The target is a DUF2795 domain-containing protein from Methanobacterium.

Target sequence: MRGGENLAQKRQKRFNVSPAQVEKSIKGTHFPAQKQDLIQRARENHANQDVLKVLENMPDKQFNSPVDISKAMGKM

Starting antibody Fv, numbered sequentially along each chain: VH: QVQLVQSGAEVKKPGASVKVSCKASGYTFDKGLINWVRQAPGQGLEWMGWIFAKIGLINYAQKVQGRVTMTADTSTSTAYMDLRSLRSDDTAVYYCARRYKVREGGGEVEGEVWGQGTTVTVSS VL: DIVMTQTPLSLSVTPGQPASISCKSSQSLLDSDGNIELYWYLQKPGQPPQLLIYENSNRASGVPDRFSGSGSGTDFTLKISRVEAEDVGIYYCMQQLGETLTFGQGTKVEIK

The two are predicted to dock like this:
Amino acid sequence: MRGGENLAQKRQKRFNVSPAQVEKSIKGTHFPAQKQDLIQRARENHANQDVLKVLENMPDKQFNSPVDISKAMGKM
Amino acid sequence: QVQLVQSGAEVKKPGASVKVSCKASGYTFDKGLINWVRQAPGQGLEWMGWIFAKIGLINYAQKVQGRVTMTADTSTSTAYMDLRSLRSDDTAVYYCARRYKVREGGGEVEGEVWGQGTTVTVSS
Amino acid sequence: DIVMTQTPLSLSVTPGQPASISCKSSQSLLDSDGNIELYWYLQKPGQPPQLLIYENSNRASGVPDRFSGSGSGTDFTLKISRVEAEDVGIYYCMQQLGETLTFGQGTKVEIK
């Protein structure tokens, strides 16, 4: 039954990313961190493609704590 | 220049739903957050949430979590706010707003454009 | 949540005189980049709100230089150096330190 996912499930994943999901995906990140460090941590934590897309759109800057990531999302 | 044009006034009964639209003119629709803010008659501003349409990132205010859905259609440059299970205290003017940057006086400054507002009246 | 408290809630000003509005936050609005995430809005009668001041002290696009913002930590002030008839309305402070937004309760400014 693999490959039986319907289009509605894929669209749901793309349109329902919350800041909490993004923050969870990067748990364990060693700060200070660059954007690529966040993306790598999220992949290690098995983040879905919608979450990874959010991280790819983060500003290219040094992040010193999880609060910096929350701020960046609210200012996108 | 960016302009936000909202859908017309709505009159609803308790328990119904309302969907307010916010159409952006210009190329920049999906390059920033669209905030939704409401204002009950004679009351202050209350933030409801924001959506970043480009990537589907959405944040809802705790007080409306579970009753609100924010969506966007990038092909029409339109954001939507759907509020369900309406109560009389949802009577308000609903606004969409977007921050932008512009060059003024030799430097970069921020501006913000607001839609004209959509009056939603919930009465039995 | 960060609570934003404005004083006074109402202000009556003689045209041409200065006005000052205070906003206090329940916690510091200084972020790790050194920005102060405090914003001021004016809502004129019958209009949507308009941004006046962003990041504590920067005038938004098109805002006259008689408006200025200052403050640090948890205490912030909006000043109008010479109030004009077009400045009447309700002023709100707002915080955006993280991914959520919180407004103060508003200050109504009238001409007497």

All the structures and binding outcomes here are computed by a model, and none has been measured.

## Heavy-chain N59Y

Q: If heavy-chain N59Y were made in CDR-H2, would binding suffer?

A: Yes, predicted binding suffers badly. Asn59 rests against target Pro19, but with tyrosine the model cannot place the antibody reliably. A large aromatic ring may not fit here. The starting design remains the baseline.

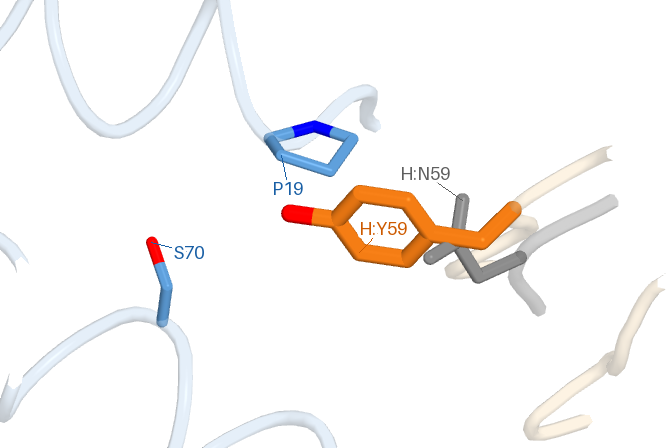
Heavy-chain N59Y near target Pro19 and Ser70, with the old side chain gray, the new one orange and target residues blue. Here and below, any dashes link polar atoms that lie close in one sampled model; only those that persist from model to model count as bonds in the text.

## Heavy-chain I58P

Q: Does heavy-chain I58P, in CDR-H2, damage binding?

A: It does, severely, in the prediction. Ile58 makes a backbone-to-backbone hydrogen bond with target Val17, while the variant has no dependable binding position. Proline lacks an amide hydrogen and restricts the backbone, either of which could spoil that pairing.

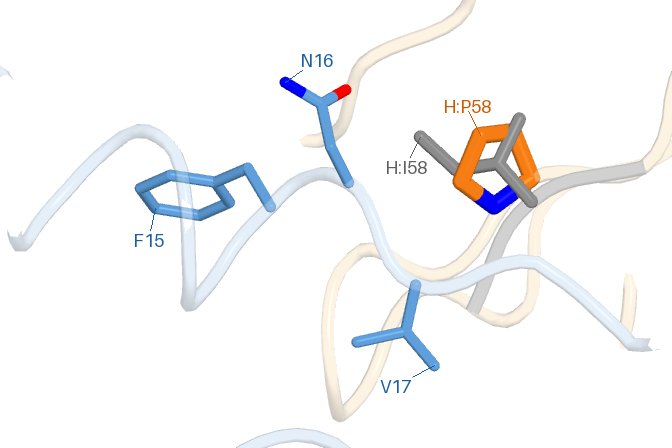
Heavy-chain I58P, laid onto the earlier design's pose, near target Phe15, Asn16 and Val17.

## Heavy-chain I55Q

Q: Does heavy-chain I55Q raise, lower or preserve binding?

A: It lowers computed binding sharply. Ile55, in CDR-H2, lies against Lys53, Val54 and Asn57 on a target helix. With glutamine, the model finds no convincing complex, suggesting that this patch needs a hydrophobic partner.

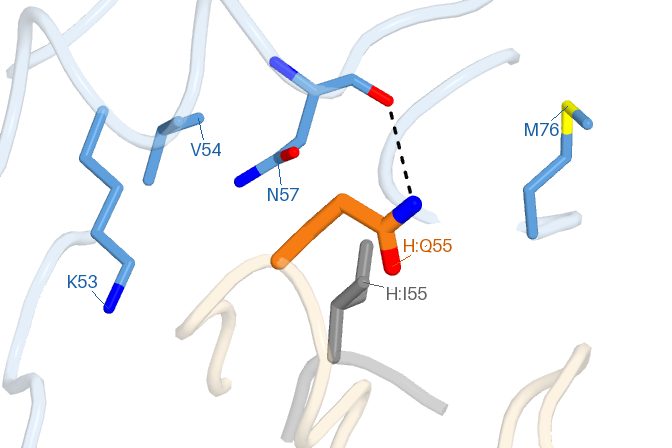
Heavy-chain I55Q near target Lys53, Val54, Asn57 and Met76.

## Light-chain E99T

Q: Would binding suffer with light-chain E99T, in CDR-L3?

A: No, it is predicted to improve. Glu99 touches target Pro19 and hydrogen-bonds to Ser70, but sits close to the target's similarly charged Glu23. Threonine gives up the hydrogen bond and nestles against Pro19, Ser70 and Met73, while heavy-chain Ile58 picks up target Asn16. Relief of charge repulsion is a likely reason for the gain. E99T joins the baseline.

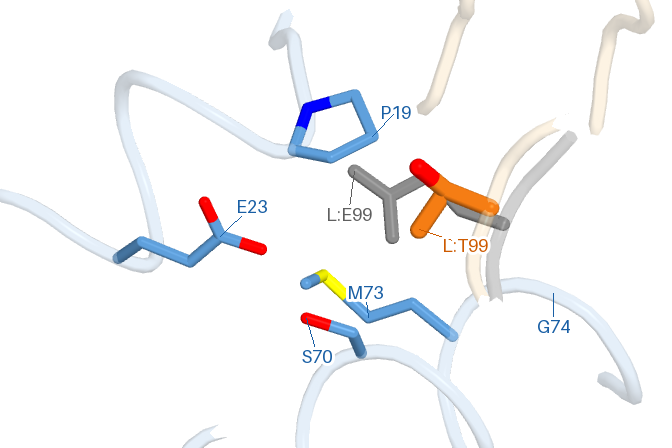
Light-chain E99T near target Pro19, Glu23, Ser70, Met73 and Gly74.

## Light-chain D31E

Q: Is light-chain D31E, in CDR-L1, damaging to binding?

A: It is; modelled binding weakens. Both acids touch target Lys71 and form a salt bridge with it. Elsewhere, heavy-chain Lys19 gains a hydrogen bond to target Gln12, but light-chain Asp33 loses target Lys61, light-chain Thr99 loses Met73, and heavy-chain Ile58 loses Asn16. The longer side chain may keep its partner by nudging the interface out of place.

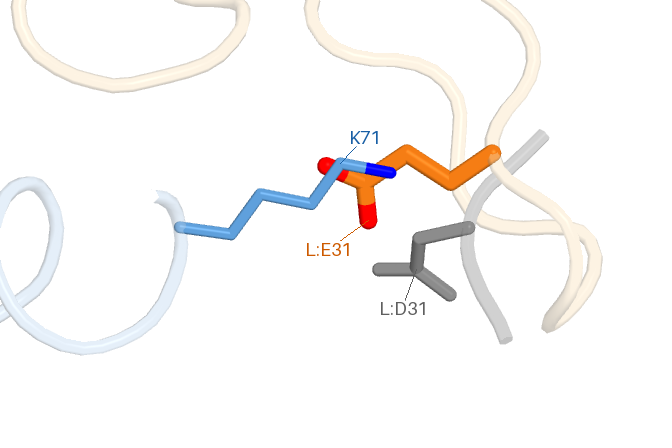
Light-chain D31E beside target Lys71.

## Light-chain S32M

Q: Will light-chain S32M strengthen, weaken or preserve binding?

A: The model expects it to weaken binding. Ser32, in CDR-L1, hydrogen-bonds to target Asp68, whereas methionine simply leans on Asp68 and Lys61. A long, greasy side chain is probably a poor match for these charged neighbours.

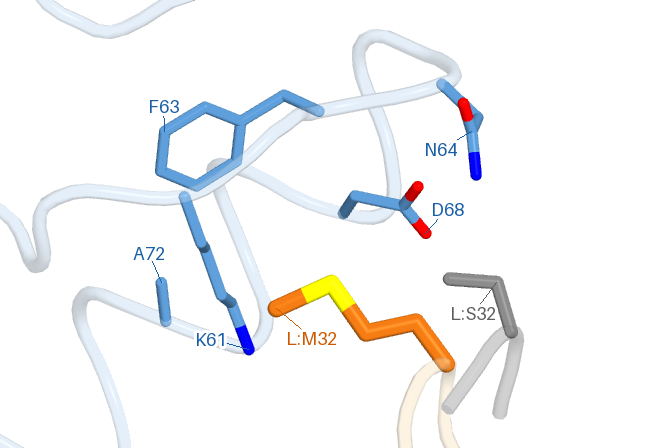
Light-chain S32M near target Lys61, Phe63, Asn64, Asp68 and Ala72.

## Heavy-chain G56N

Q: If heavy-chain G56N were made, would binding suffer?

A: No, predicted binding improves. Gly56, in CDR-H2, pairs its backbone with that of target Val17. Asparagine keeps this hydrogen bond and adds contact with target Asn16. It also tolerates many backbone shapes typical of glycine, which may let it add surface without straining the loop. G56N is carried forward.

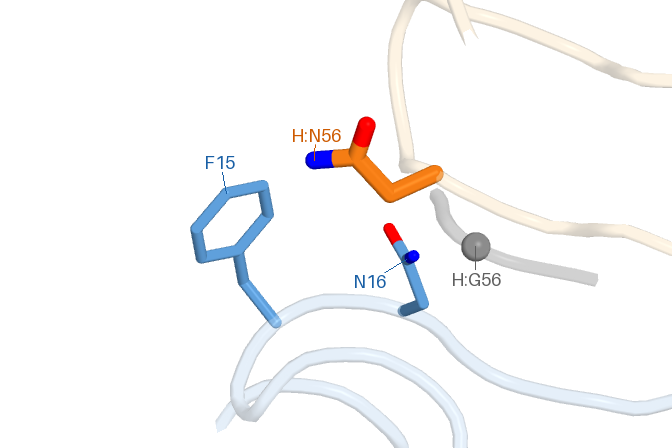
Heavy-chain G56N near target Phe15 and Asn16.

## Heavy-chain L57M

Q: Does heavy-chain L57M, in CDR-H2, harm binding?

A: It does; computed binding drops. Leu57 fits among target Val17, Ser18, Pro19, Val54 and Met73. Methionine retains only Val54 and Met73, and heavy-chain Trp50 loses its own contact with Met73. Both side chains are hydrophobic, so leucine's branched shape seems to matter.

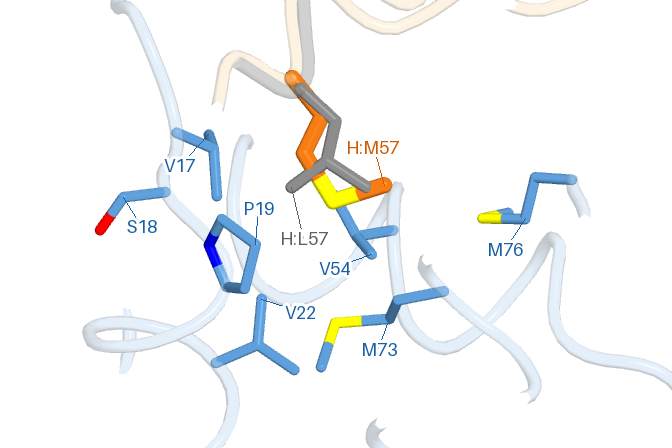
Heavy-chain L57M among target Val17, Ser18, Pro19, Val22, Val54, Met73 and Met76.

## Light-chain G98L

Q: Does light-chain G98L raise, lower or preserve binding?

A: It raises predicted binding. Gly98, in CDR-L3, only grazes target Ser70, Lys71 and Gly74, and leucine adds just a light touch on Val67. These contacts explain little, though replacing glycine may steady the loop. G98L enters the baseline.

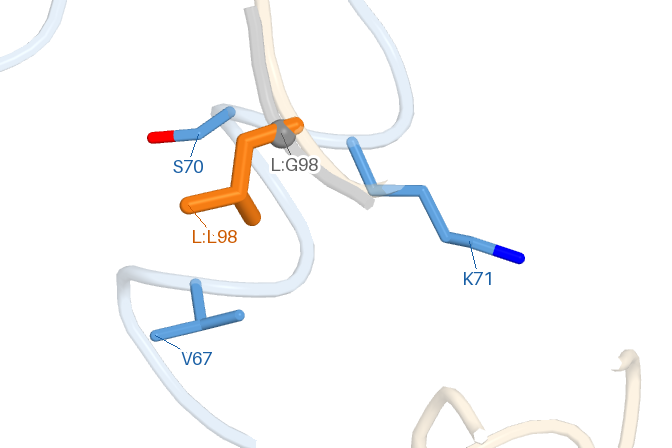
Light-chain G98L near target Val67, Ser70 and Lys71.

## Heavy-chain L33K

Q: Would heavy-chain L33K, in CDR-H1, make binding suffer?

A: No, the model expects stronger binding. Leu33 lies against target Gly74 and Met76, with a backbone hydrogen bond to Met76. Lysine instead hydrogen-bonds to the backbones of Met73, Gly74 and Met76, and heavy-chain Lys54 regains a backbone hydrogen bond with target Lys53. The target's last helix ends here, and its exposed carbonyl oxygens plausibly welcome a positive amine. L33K is kept.

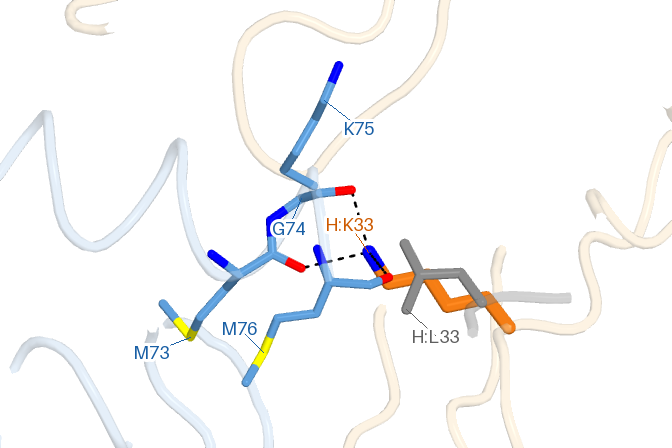
Heavy-chain L33K near target Met73, Gly74, Lys75 and Met76.

## Heavy-chain I55G

Q: Does heavy-chain I55G damage binding?

A: It does, and the predicted loss is large. Ile55 now covers target Lys53, Val54, Asn57 and Met76, while glycine merely brushes Val54 and Asn57. Heavy-chain Lys33 and Lys54 lose hydrogen bonds to target Met76 and Lys53, respectively, and new contacts elsewhere with target Lys13 and Ser70 do not compensate. Together with I55Q, this points to a need for hydrophobic bulk.

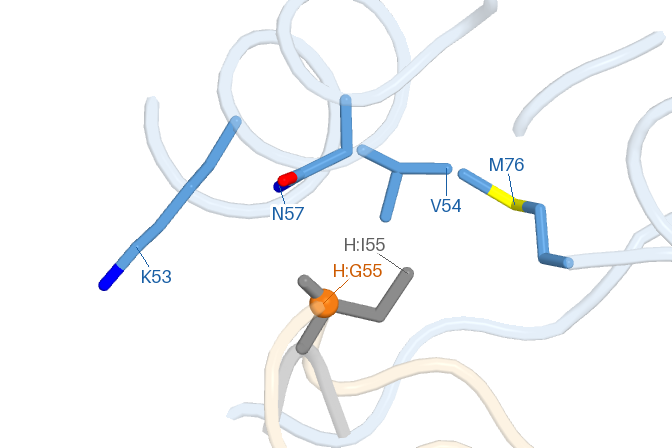
Heavy-chain I55G near target Lys53, Val54, Asn57 and Met76.

## Light-chain N35G

Q: Is binding raised, lowered or preserved by light-chain N35G?

A: It is roughly preserved in the model. Asn35, in CDR-L1, hardly reaches target Lys75, and glycine makes no lasting contact, so there seems little to lose. The baseline keeps Asn35.

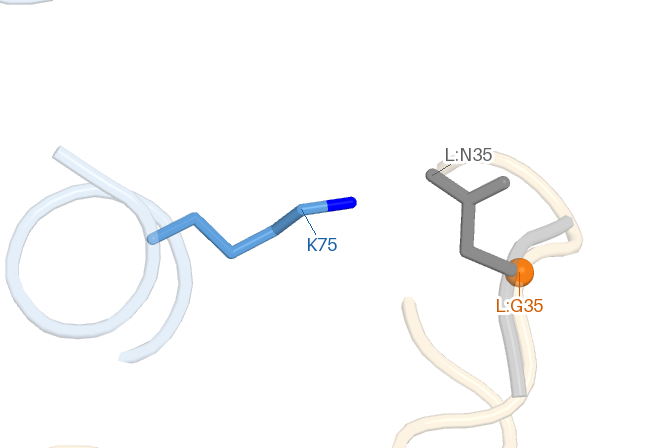
Light-chain N35G near target Lys75.

## Light-chain T99V

Q: If light-chain T99V were made, would binding suffer?

A: No, predicted binding holds steady. Threonine and valine are similar in shape and both sit against target Pro19 and Ser70, while heavy-chain Lys33 gains packing with target Gly74. A compact, uncharged side chain appears sufficient, with or without a hydroxyl. Thr99 stays.

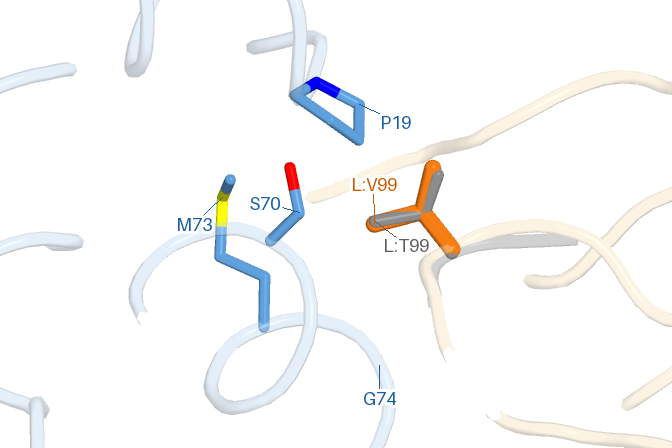
Light-chain T99V near target Pro19, Ser70, Met73 and Gly74.

## Light-chain D33S

Q: Does light-chain D33S, in CDR-L1, hurt binding?

A: It doesn't; computed binding is stable. Asp33's salt bridge with target Lys61 gives way to a faint touch. Light-chain Asp31 also loses packing with target Lys71, and light-chain Ser32 its hydrogen bond to Asp68. These polar contacts may be worth little because water competes for them. Asp33 is retained.

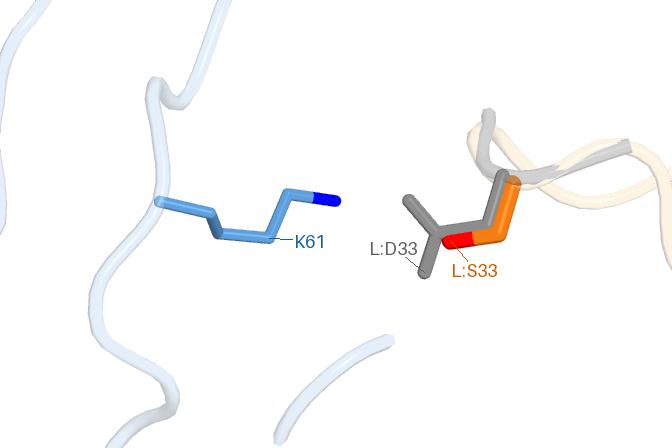
Light-chain D33S beside target Lys61.

## Light-chain L98Q

Q: Does light-chain L98Q raise, lower or preserve binding?

A: It leaves predicted binding about the same. In the current baseline Leu98 rests on target Lys71, whereas glutamine rests on Ser70. The light-chain contacts of Asp31 with target Lys71 and Ser32 with Asp68 again lapse. Having a side chain here may matter more than its being hydrophobic. Leu98 stays.

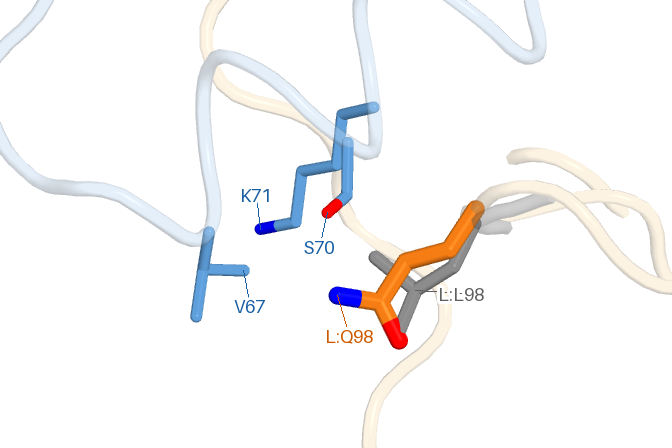
Light-chain L98Q near target Val67, Ser70 and Lys71.

## Light-chain E37D

Q: Would binding suffer with light-chain E37D, in CDR-L1?

A: No, it is expected to hold steady. The shorter aspartate loses Glu37's packing against target Lys75 but keeps the salt bridge, and light-chain Gln96 gains a hydrogen bond to the backbone of target Gly74. Either acid seems able to serve, and the baseline keeps Glu37.

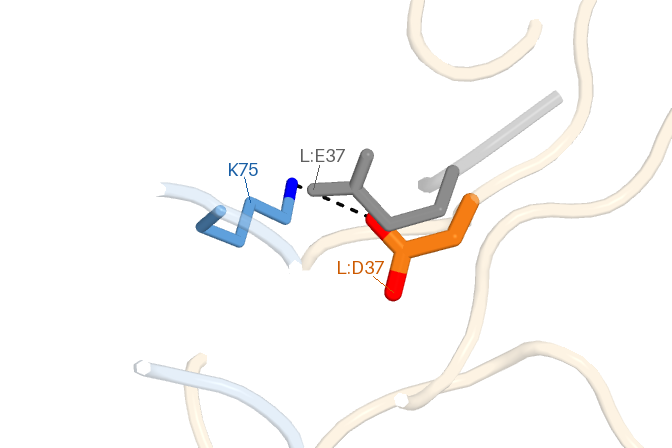
Light-chain E37D beside target Lys75.

## Heavy-chain N59I

Q: Does heavy-chain N59I damage binding?

A: It does; modelled binding falls steeply. Isoleucine touches target Pro19 just as asparagine does, but heavy-chain Trp50 trades Pro19 for Met73, and heavy-chain Lys33 loses its hydrogen bonds to target Met73 and Met76. Along with N59Y, this suggests that larger, more hydrophobic residues disturb a closely fitted spot. Asn59 stays.

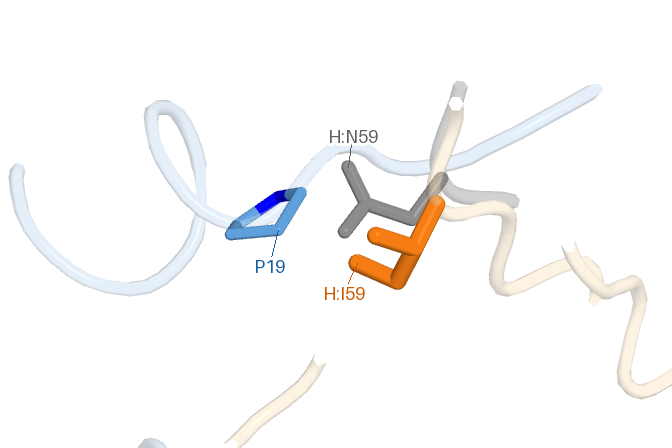
Heavy-chain N59I beside target Pro19.

## What the target wants

The best design carries heavy-chain L33K and G56N with light-chain G98L and E99T. It is predicted to bind far better than the start, with a confidently modelled interface.

Final sequence: VH: QVQLVQSGAEVKKPGASVKVSCKASGYTFDKGKINWVRQAPGQGLEWMGWIFAKINLINYAQKVQGRVTMTADTSTSTAYMDLRSLRSDDTAVYYCARRYKVREGGGEVEGEVWGQGTTVTVSS VL: DIVMTQTPLSLSVTPGQPASISCKSSQSLLDSDGNIELYWYLQKPGQPPQLLIYENSNRASGVPDRFSGSGSGTDFTLKISRVEAEDVGIYYCMQQLLTTLTFGQGTKVEIK

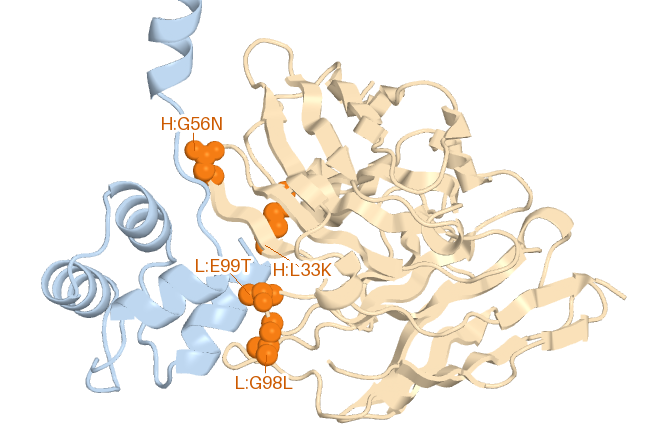
The whole final complex, with the target pale blue, the antibody pale orange and side chains that differ from the start as orange spheres.

The predictions favor an interface built around CDR-H2. Heavy-chain Ile55 and Leu57 supply branched hydrophobic side chains around target Val54, Asn56 and Ile58 pair their backbones with target Val17, and a small, polar Asn59 meets target Pro19. In CDR-H1, they favor lysine at heavy-chain position 33, facing the backbone at the end of the target's last helix.

On the light chain, they favor a compact, uncharged residue at 99, leucine or glutamine at 98, and the short Asp31 and Ser32. Positions 33 and 35 tolerate smaller residues, and either acid works at 37 opposite target Lys75.

The predictions argue most strongly against glutamine or glycine at heavy-chain 55, proline at 58, and tyrosine or isoleucine at 59. They also disfavor methionine at heavy-chain 57 or light-chain 32, a longer acid at light-chain 31, and a negative charge near target Glu23.